# Nanobody mutations against ribonuclease VapC

The target is ribonuclease VapC from Gammaproteobacteria: MLVDTDVLIWSFRGRESARAAIDEASPVALSIITYMELVQGVHNKVELQRLRASIRTQDWQIAGLTEEVGARATTYVEAYALSDGLGLADALIAATATLRGDALLTGNTRHYRCIPGLVLVSYVPD

The starting nanobody, numbered sequentially along the chain: QVQLVESGGGLVQAGGSLRLSCAASGRTDYGVSMGWFRQAPGKEREFVAVVRLFFGGTDYAHSVKGRFTISRDNAKNTVYLQMNSLKPEDTAVYYCAVRTLHSSAGVFDYWGQGTQVTVSS

Structure prediction before any mutation:
Amino acid sequence: MLVDTDVLIWSFRGRESARAAIDEASPVALSIITYMELVQGVHNKVELQRLRASIRTQDWQIAGLTEEVGARATTYVEAYALSDGLGLADALIAATATLRGDALLTGNTRHYRCIPGLVLVSYVPD
Amino acid sequence: QVQLVESGGGLVQAGGSLRLSCAASGRTDYGVSMGWFRQAPGKEREFVAVVRLFFGGTDYAHSVKGRFTISRDNAKNTVYLQMNSLKPEDTAVYYCAVRTLHSSAGVFDYWGQGTQVTVSS
Repeated sequence: MLVDTDVLIWSFRGRESARAAIDEASPVALSIITYMELVQGVHNKVELQRLRASIRTQDWQIAGLTEEVGARATTYVEAYALSDGLGLADALIAATATLRGDALLTGNTRHYRCIPGLVLVSYVPD
Repeated sequence: QVQLVESGGGLVQAGGSLRLSCAASGRTDYGVSMGWFRQAPGKEREFVAVVRLFFGGTDYAHSVKGRFTISRDNAKNTVYLQMNSLKPEDTAVYYCAVRTLHSSAGVFDYWGQGTQVTVSS
């Protein structure tokens, strides 16, 4: 299952419900966009090393940007940016999920409902 | 759209203690650090303390180190500032702030309205 940025943030902040949701989503993948967003959120090299160690220890796969991901994300942005406010990062994450045939675990289901064929698994922090 | 509400300010004698609280609500899912800043009359806003939400690291202004402790409640999106051994120079409006992953390093995106702390001699 592809795991969205917000769910990973909740997990790194220590929310046990997010950790449980990610464990149920095994085998876990994240978009390289999500990885880059998490890197923007760390504060120093020690935190970067801990982030990378966590990904390695959990055996999470990072899905790269391919030409097909870029083309599909472009189609989503053209179709839904004006009507639904679809952002660039969300479009690339959604394209990664649909091209892999993965469901997307997210707390932002309203952002992705416009995407045809994308299966959403909702996470709500309690 | 993050809303921050501070509480726990008040009047206290020098040597006393206060505990400030900051409750975060709204789109808190991109928050990566929370911190406390203060502004005394006629002075610039200054850093007090920060907690990094990913891995729990903390940092303090030199002037408060050893006297103030920042902590968080993971379940409630709440950050606390325990202020001990208070001095008249700690008198200020104390602001809670959140940095999200969308801002530059060291730039806080959202700010509370502040809570007054007054330390009498």

All structures and binding outcomes here are computed predictions, and none comes from an experiment.

## The CDR1 and CDR2 loops

The first variant changes the nanobody's Phe55 to Asn, and predicted affinity is far lower. In CDR2, Phe55 lies against the target's Phe12, Glu47, Arg50 and Leu51. A small polar amide probably cannot cover that surface, though the variant has no reliable binding mode to inspect.

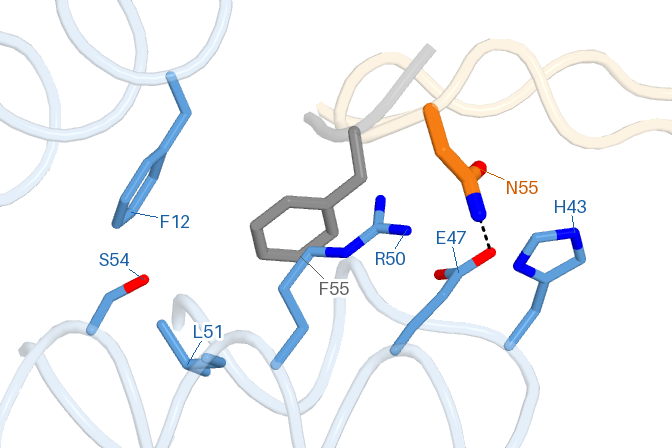
Phe55 to Asn near target Phe12, Glu47, Arg50 and Leu51, with the old side chain gray, the new one orange and the target's residues blue. Here and below, any dashes link polar atoms that lie close in one sampled model; the text goes by what most predictions agree on, which may be fewer bonds.

Asp29 to Ser with Gly57 to Ser is expected to enhance affinity, and the pair becomes the baseline. In CDR1, Asp29 sits near the target's negatively charged Asp6. Serine removes that likely repulsion and hydrogen bonds to target Trp10. Ser57 in CDR2 only grazes target Glu47, which loses its salt bridge to the nanobody's Arg52. Neither mutation can be credited alone.

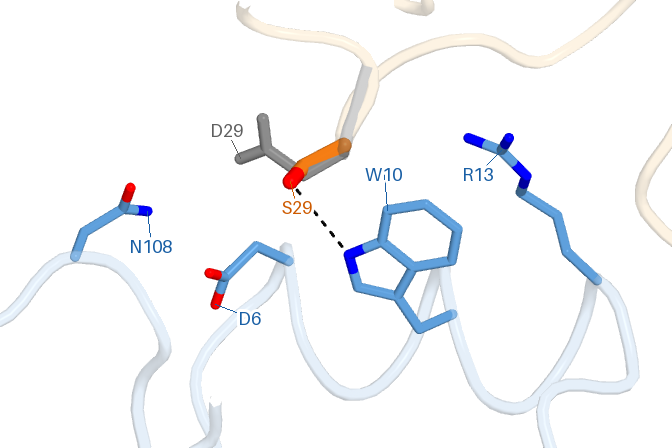
Asp29 to Ser beside target Asp6 and Trp10.

With Leu53 to Phe and Phe54 to Leu, the modelled interface deteriorates sharply. Leu53 rests on target Arg13, while Phe54 fits among target Ile9, Phe12, Leu38, Gly41 and Val42. The swap preserves overall hydrophobicity but yields no dependable complex, suggesting that shape matters. The baseline stays.

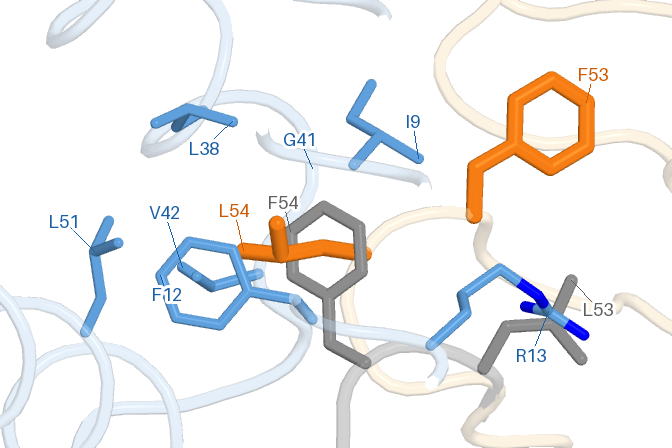
Leu53 to Phe and Phe54 to Leu near target Ile9, Phe12, Arg13 and Leu38.

## Around the target's Gly41 and His43

Arg99 to Leu in CDR3 brings a large predicted loss. The arginine hydrogen bonds to the target's Gln40 backbone and to His43. Leucine's side chain can do neither, which may be why the nanobody has no well-defined placement.

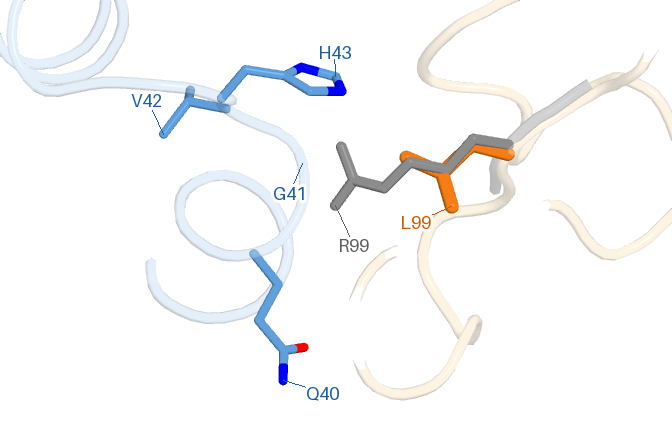
Arg99 to Leu near target Gln40 and His43.

Phe54 to Tyr is expected to reduce affinity. The tyrosine hydrogen bonds to the backbone of target Leu38 but loses contact with target Phe12, and the nanobody's Tyr30 leaves target Ile9. The new bond apparently does not pay for fitting a hydroxyl into this nonpolar site.

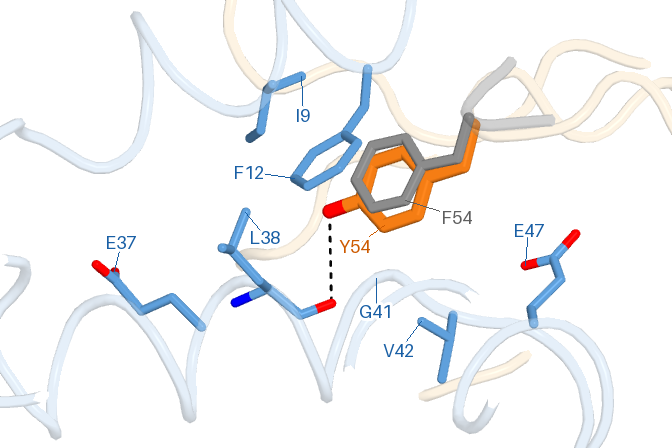
Phe54 to Tyr among target Ile9, Phe12, Leu38 and Gly41.

For Ser33 to Gly, predicted affinity is much lower. This CDR1 serine touches and hydrogen bonds to target His43. Glycine removes the side chain and may loosen the loop, but the modelled complex is too uncertain to separate these effects.

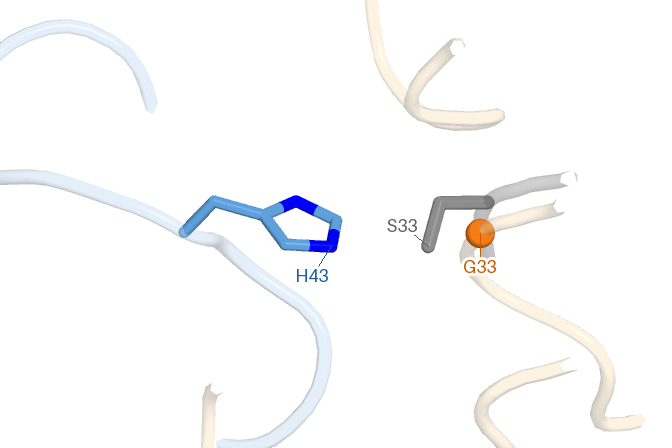
Ser33 to Gly beside target His43.

Tyr30 to Thr together with Phe54 to Tyr gives a large predicted loss, with no trustworthy binding mode. In the baseline, Tyr30 of CDR1 covers target Thr5, Asp6 and Ile9 and hydrogen bonds to Asn108. The pair fares worse than Tyr54 alone, suggesting that threonine is too short to stand in.

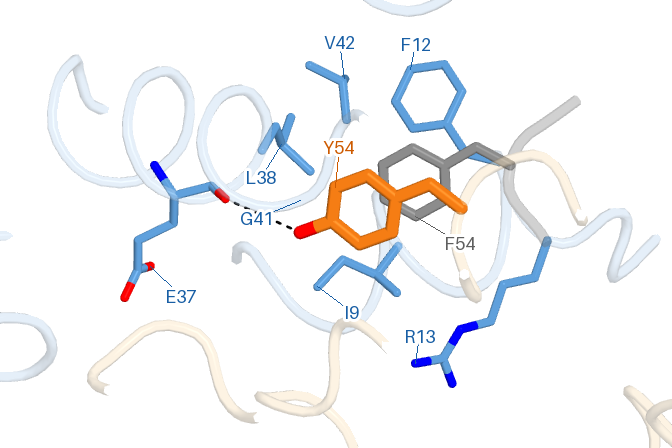
The Phe54 to Tyr mutation of this pair, near target Ile9, Phe12 and Leu38.

Val32 to Leu plus Leu101 to Asn is expected to reduce affinity greatly. Val32 in CDR1 meets target Gly41 and His43, and Leu101 in CDR3 meets target Ile9 and Glu37. Crowding at the first site or polarity at the second could be responsible, and no convincing complex emerges to distinguish them.

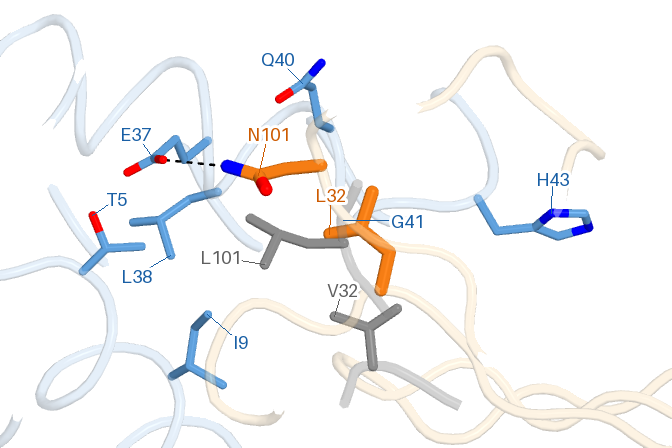
Val32 to Leu and Leu101 to Asn near target Ile9, Glu37, Gly41 and His43.

When Phe54 to Tyr is paired with Leu101 to Val, the modelled interface deteriorates. Tyr54 again bonds to the target's Leu38 backbone, this time keeping target Phe12 but the shorter Val101 reaches only target Glu37 and loses Ile9. Tyr54 alone is already unfavorable, so valine's share is unclear. The baseline still carries just Ser29 and Ser57.

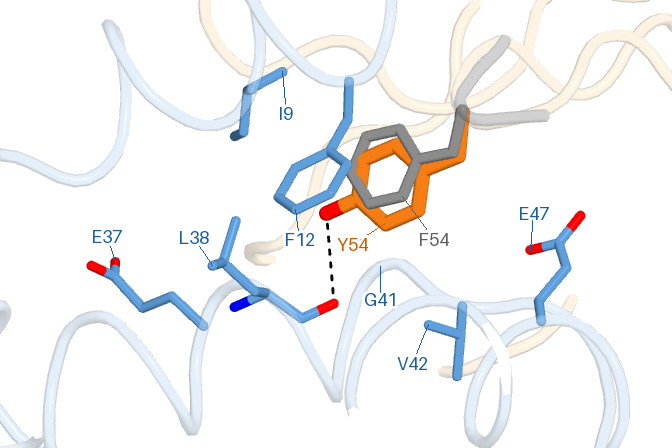
The Phe54 to Tyr mutation of this variant, near target Ile9, Phe12 and Leu38.

## CDR2 and the target's helices

Arg52 to Gly produces a large predicted gain and joins the baseline. The arginine, already without its salt bridge, leans on target His43 and Glu47, whereas glycine merely brushes Glu47. The nanobody's Val50 now meets His43 as Val32 and Ser33 lose their respective contact and hydrogen bond there. Phe54 trades target Val42 for Arg13, and the nanobody's Arg27 nears the like-charged target Arg110. Removing bulk plausibly lets CDR2 settle better, although the contacts alone do not explain so large a gain.

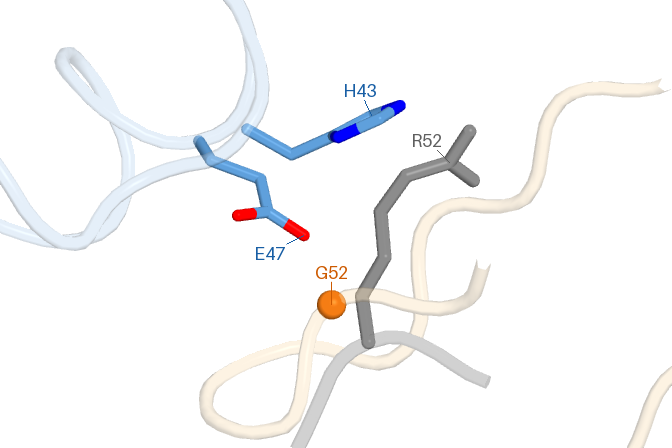
Arg52 to Gly beside target His43 and Glu47.

With Phe54 to Trp, predicted affinity is lower. Tryptophan keeps phenylalanine's partners and adds target Val42. However, hydrogen bonds disappear between the nanobody's Ser29, Gly31 and Arg99 and the target's Trp10, Arg13 and Gln40, respectively. The larger ring seems to displace the surrounding loops.

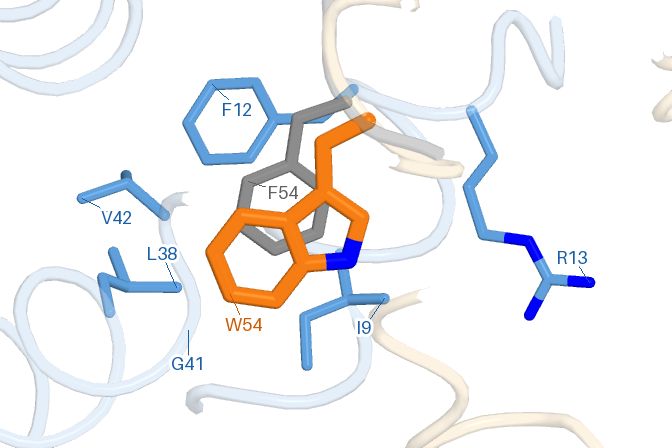
Phe54 to Trp among target Ile9, Phe12, Leu38 and Val42.

Gly52 to Gln with Phe55 to Tyr makes the modelled interface deteriorate substantially. Gln52 hydrogen bonds to the target's Gly41 backbone and touches His43 and Glu47, while the nanobody's Ser33 and Ser57 gain bonds to His43. But Tyr55 picks up target Val42 while losing Phe12 and the backbone bond to Arg50. The nanobody's Phe54 also leaves target Gly41, and framework Asn77 releases target Arg13. Either mutation could be unseating CDR2, and the new hydrogen bonds do not compensate.

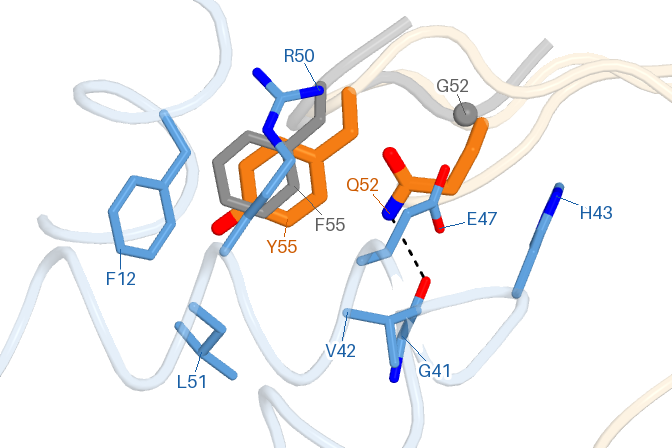
Gly52 to Gln and Phe55 to Tyr near target Phe12, Gly41, His43 and Arg50.

## CDR1 and its neighboring loops

Gly31 to Leu is expected to enhance affinity, and it is carried into the baseline. Both residues hydrogen bond to target Arg13 through their backbone, so the contacts offer no explanation. Leucine may restrict CDR1 to a shape that suits the target.

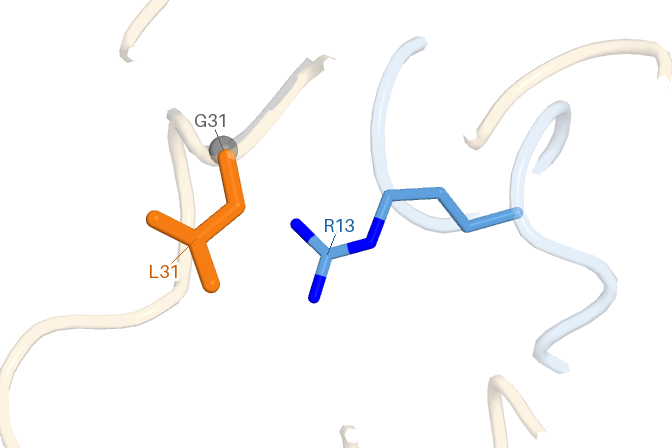
Gly31 to Leu beside target Arg13.

Ser29 to Asp combined with Tyr30 to Gly is a predicted loss. Asp29 still touches target Trp10 but lacks serine's hydrogen bond. Gly30 gives up target Asp6, Ile9 and Asn108 for a faint contact with Arg13. Both mutations could contribute.

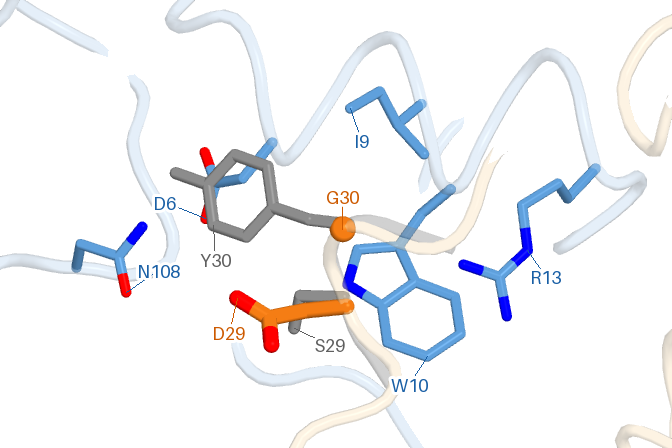
Ser29 to Asp and Tyr30 to Gly near target Asp6, Ile9, Trp10 and Asn108.

Ser57 to Lys leaves predicted affinity lower. By now, Ser57 touches target His43 and hydrogen bonds to Glu47 through both backbone and side chain. Lysine keeps the backbone bond and contact with Glu47 but forms no salt bridge. It also brings positive charge near target Arg50, which probably adds to the cost.

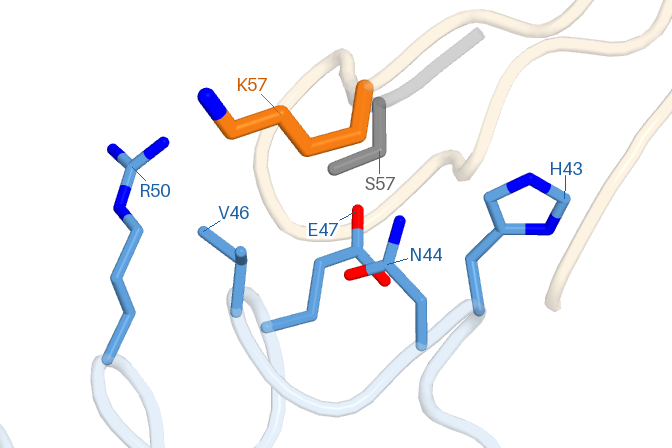
Ser57 to Lys near target His43, Glu47 and Arg50.

Tyr30 to Gly with Phe54 to Leu is expected to reduce affinity. Gly30 again loses the tyrosine's contacts, and Leu54 falls short of target Leu38. The nanobody's Phe55 gains target Val42, but Ser29 loses its bond to target Trp10. Both smaller residues likely leave surface uncovered, though their effects cannot be separated.

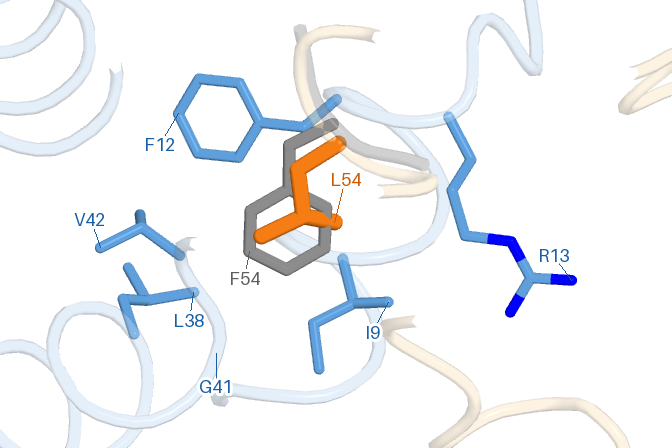
The Phe54 to Leu mutation of this pair, near target Ile9, Phe12 and Leu38.

Thr100 to Ser in CDR3 leaves predicted affinity essentially unchanged. Neither residue makes steady contact with the target. The neighboring Leu101 gains contact with target Gln40 without evident benefit, so the baseline keeps Thr100.

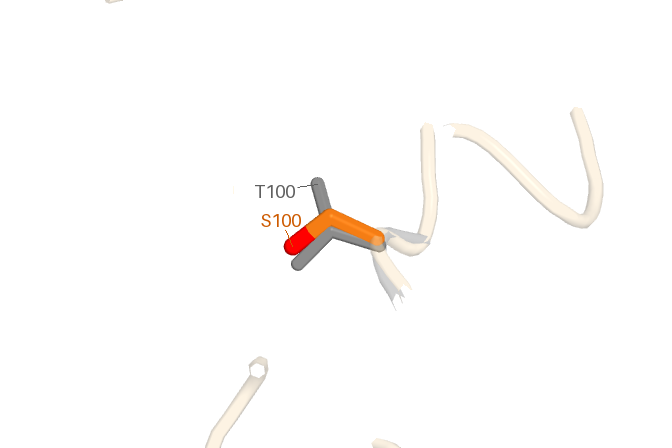
Thr100 to Ser, with no target residue close enough to be drawn.

## The whole interface

The best design carries Asp29 to Ser, Gly31 to Leu, Arg52 to Gly and Gly57 to Ser. Its interface is modelled with confidence, and its predicted affinity is far higher than the starting nanobody's.

Its sequence is: QVQLVESGGGLVQAGGSLRLSCAASGRTSYLVSMGWFRQAPGKEREFVAVVGLFFGSTDYAHSVKGRFTISRDNAKNTVYLQMNSLKPEDTAVYYCAVRTLHSSAGVFDYWGQGTQVTVSS

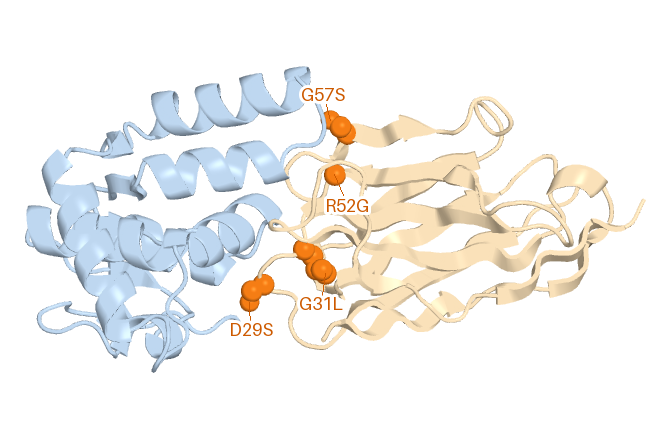
The final complex, with the target pale blue, the nanobody pale orange and the side chains that differ from the start as orange spheres.

The predictions favor phenylalanines at nanobody positions 54 and 55, covering the target's helical surface around Ile9, Phe12, Leu38 and Leu51. Every variant replacing either one scores a predicted loss, including tyrosine or tryptophan alone at 54. Tyr30 and Leu101 appear to extend this coverage at target Ile9, though both are changed only alongside other mutations.

Around that core, the predictions favor glycine at nanobody position 52, leucine at 31 and serine at 33. Small, neutral serines also suit 29 and 57, which face target Trp10 and Glu47. Arg99 is worth keeping for its reach to the target's Gln40 backbone, as are the CDR1 backbone and framework hydrogen bonds to target Arg13.

The modelled trends argue against bulk at 52, negative charge near target Asp6, positive charge near target Arg50, and hydrogen bonds gained at the expense of the aromatic fit.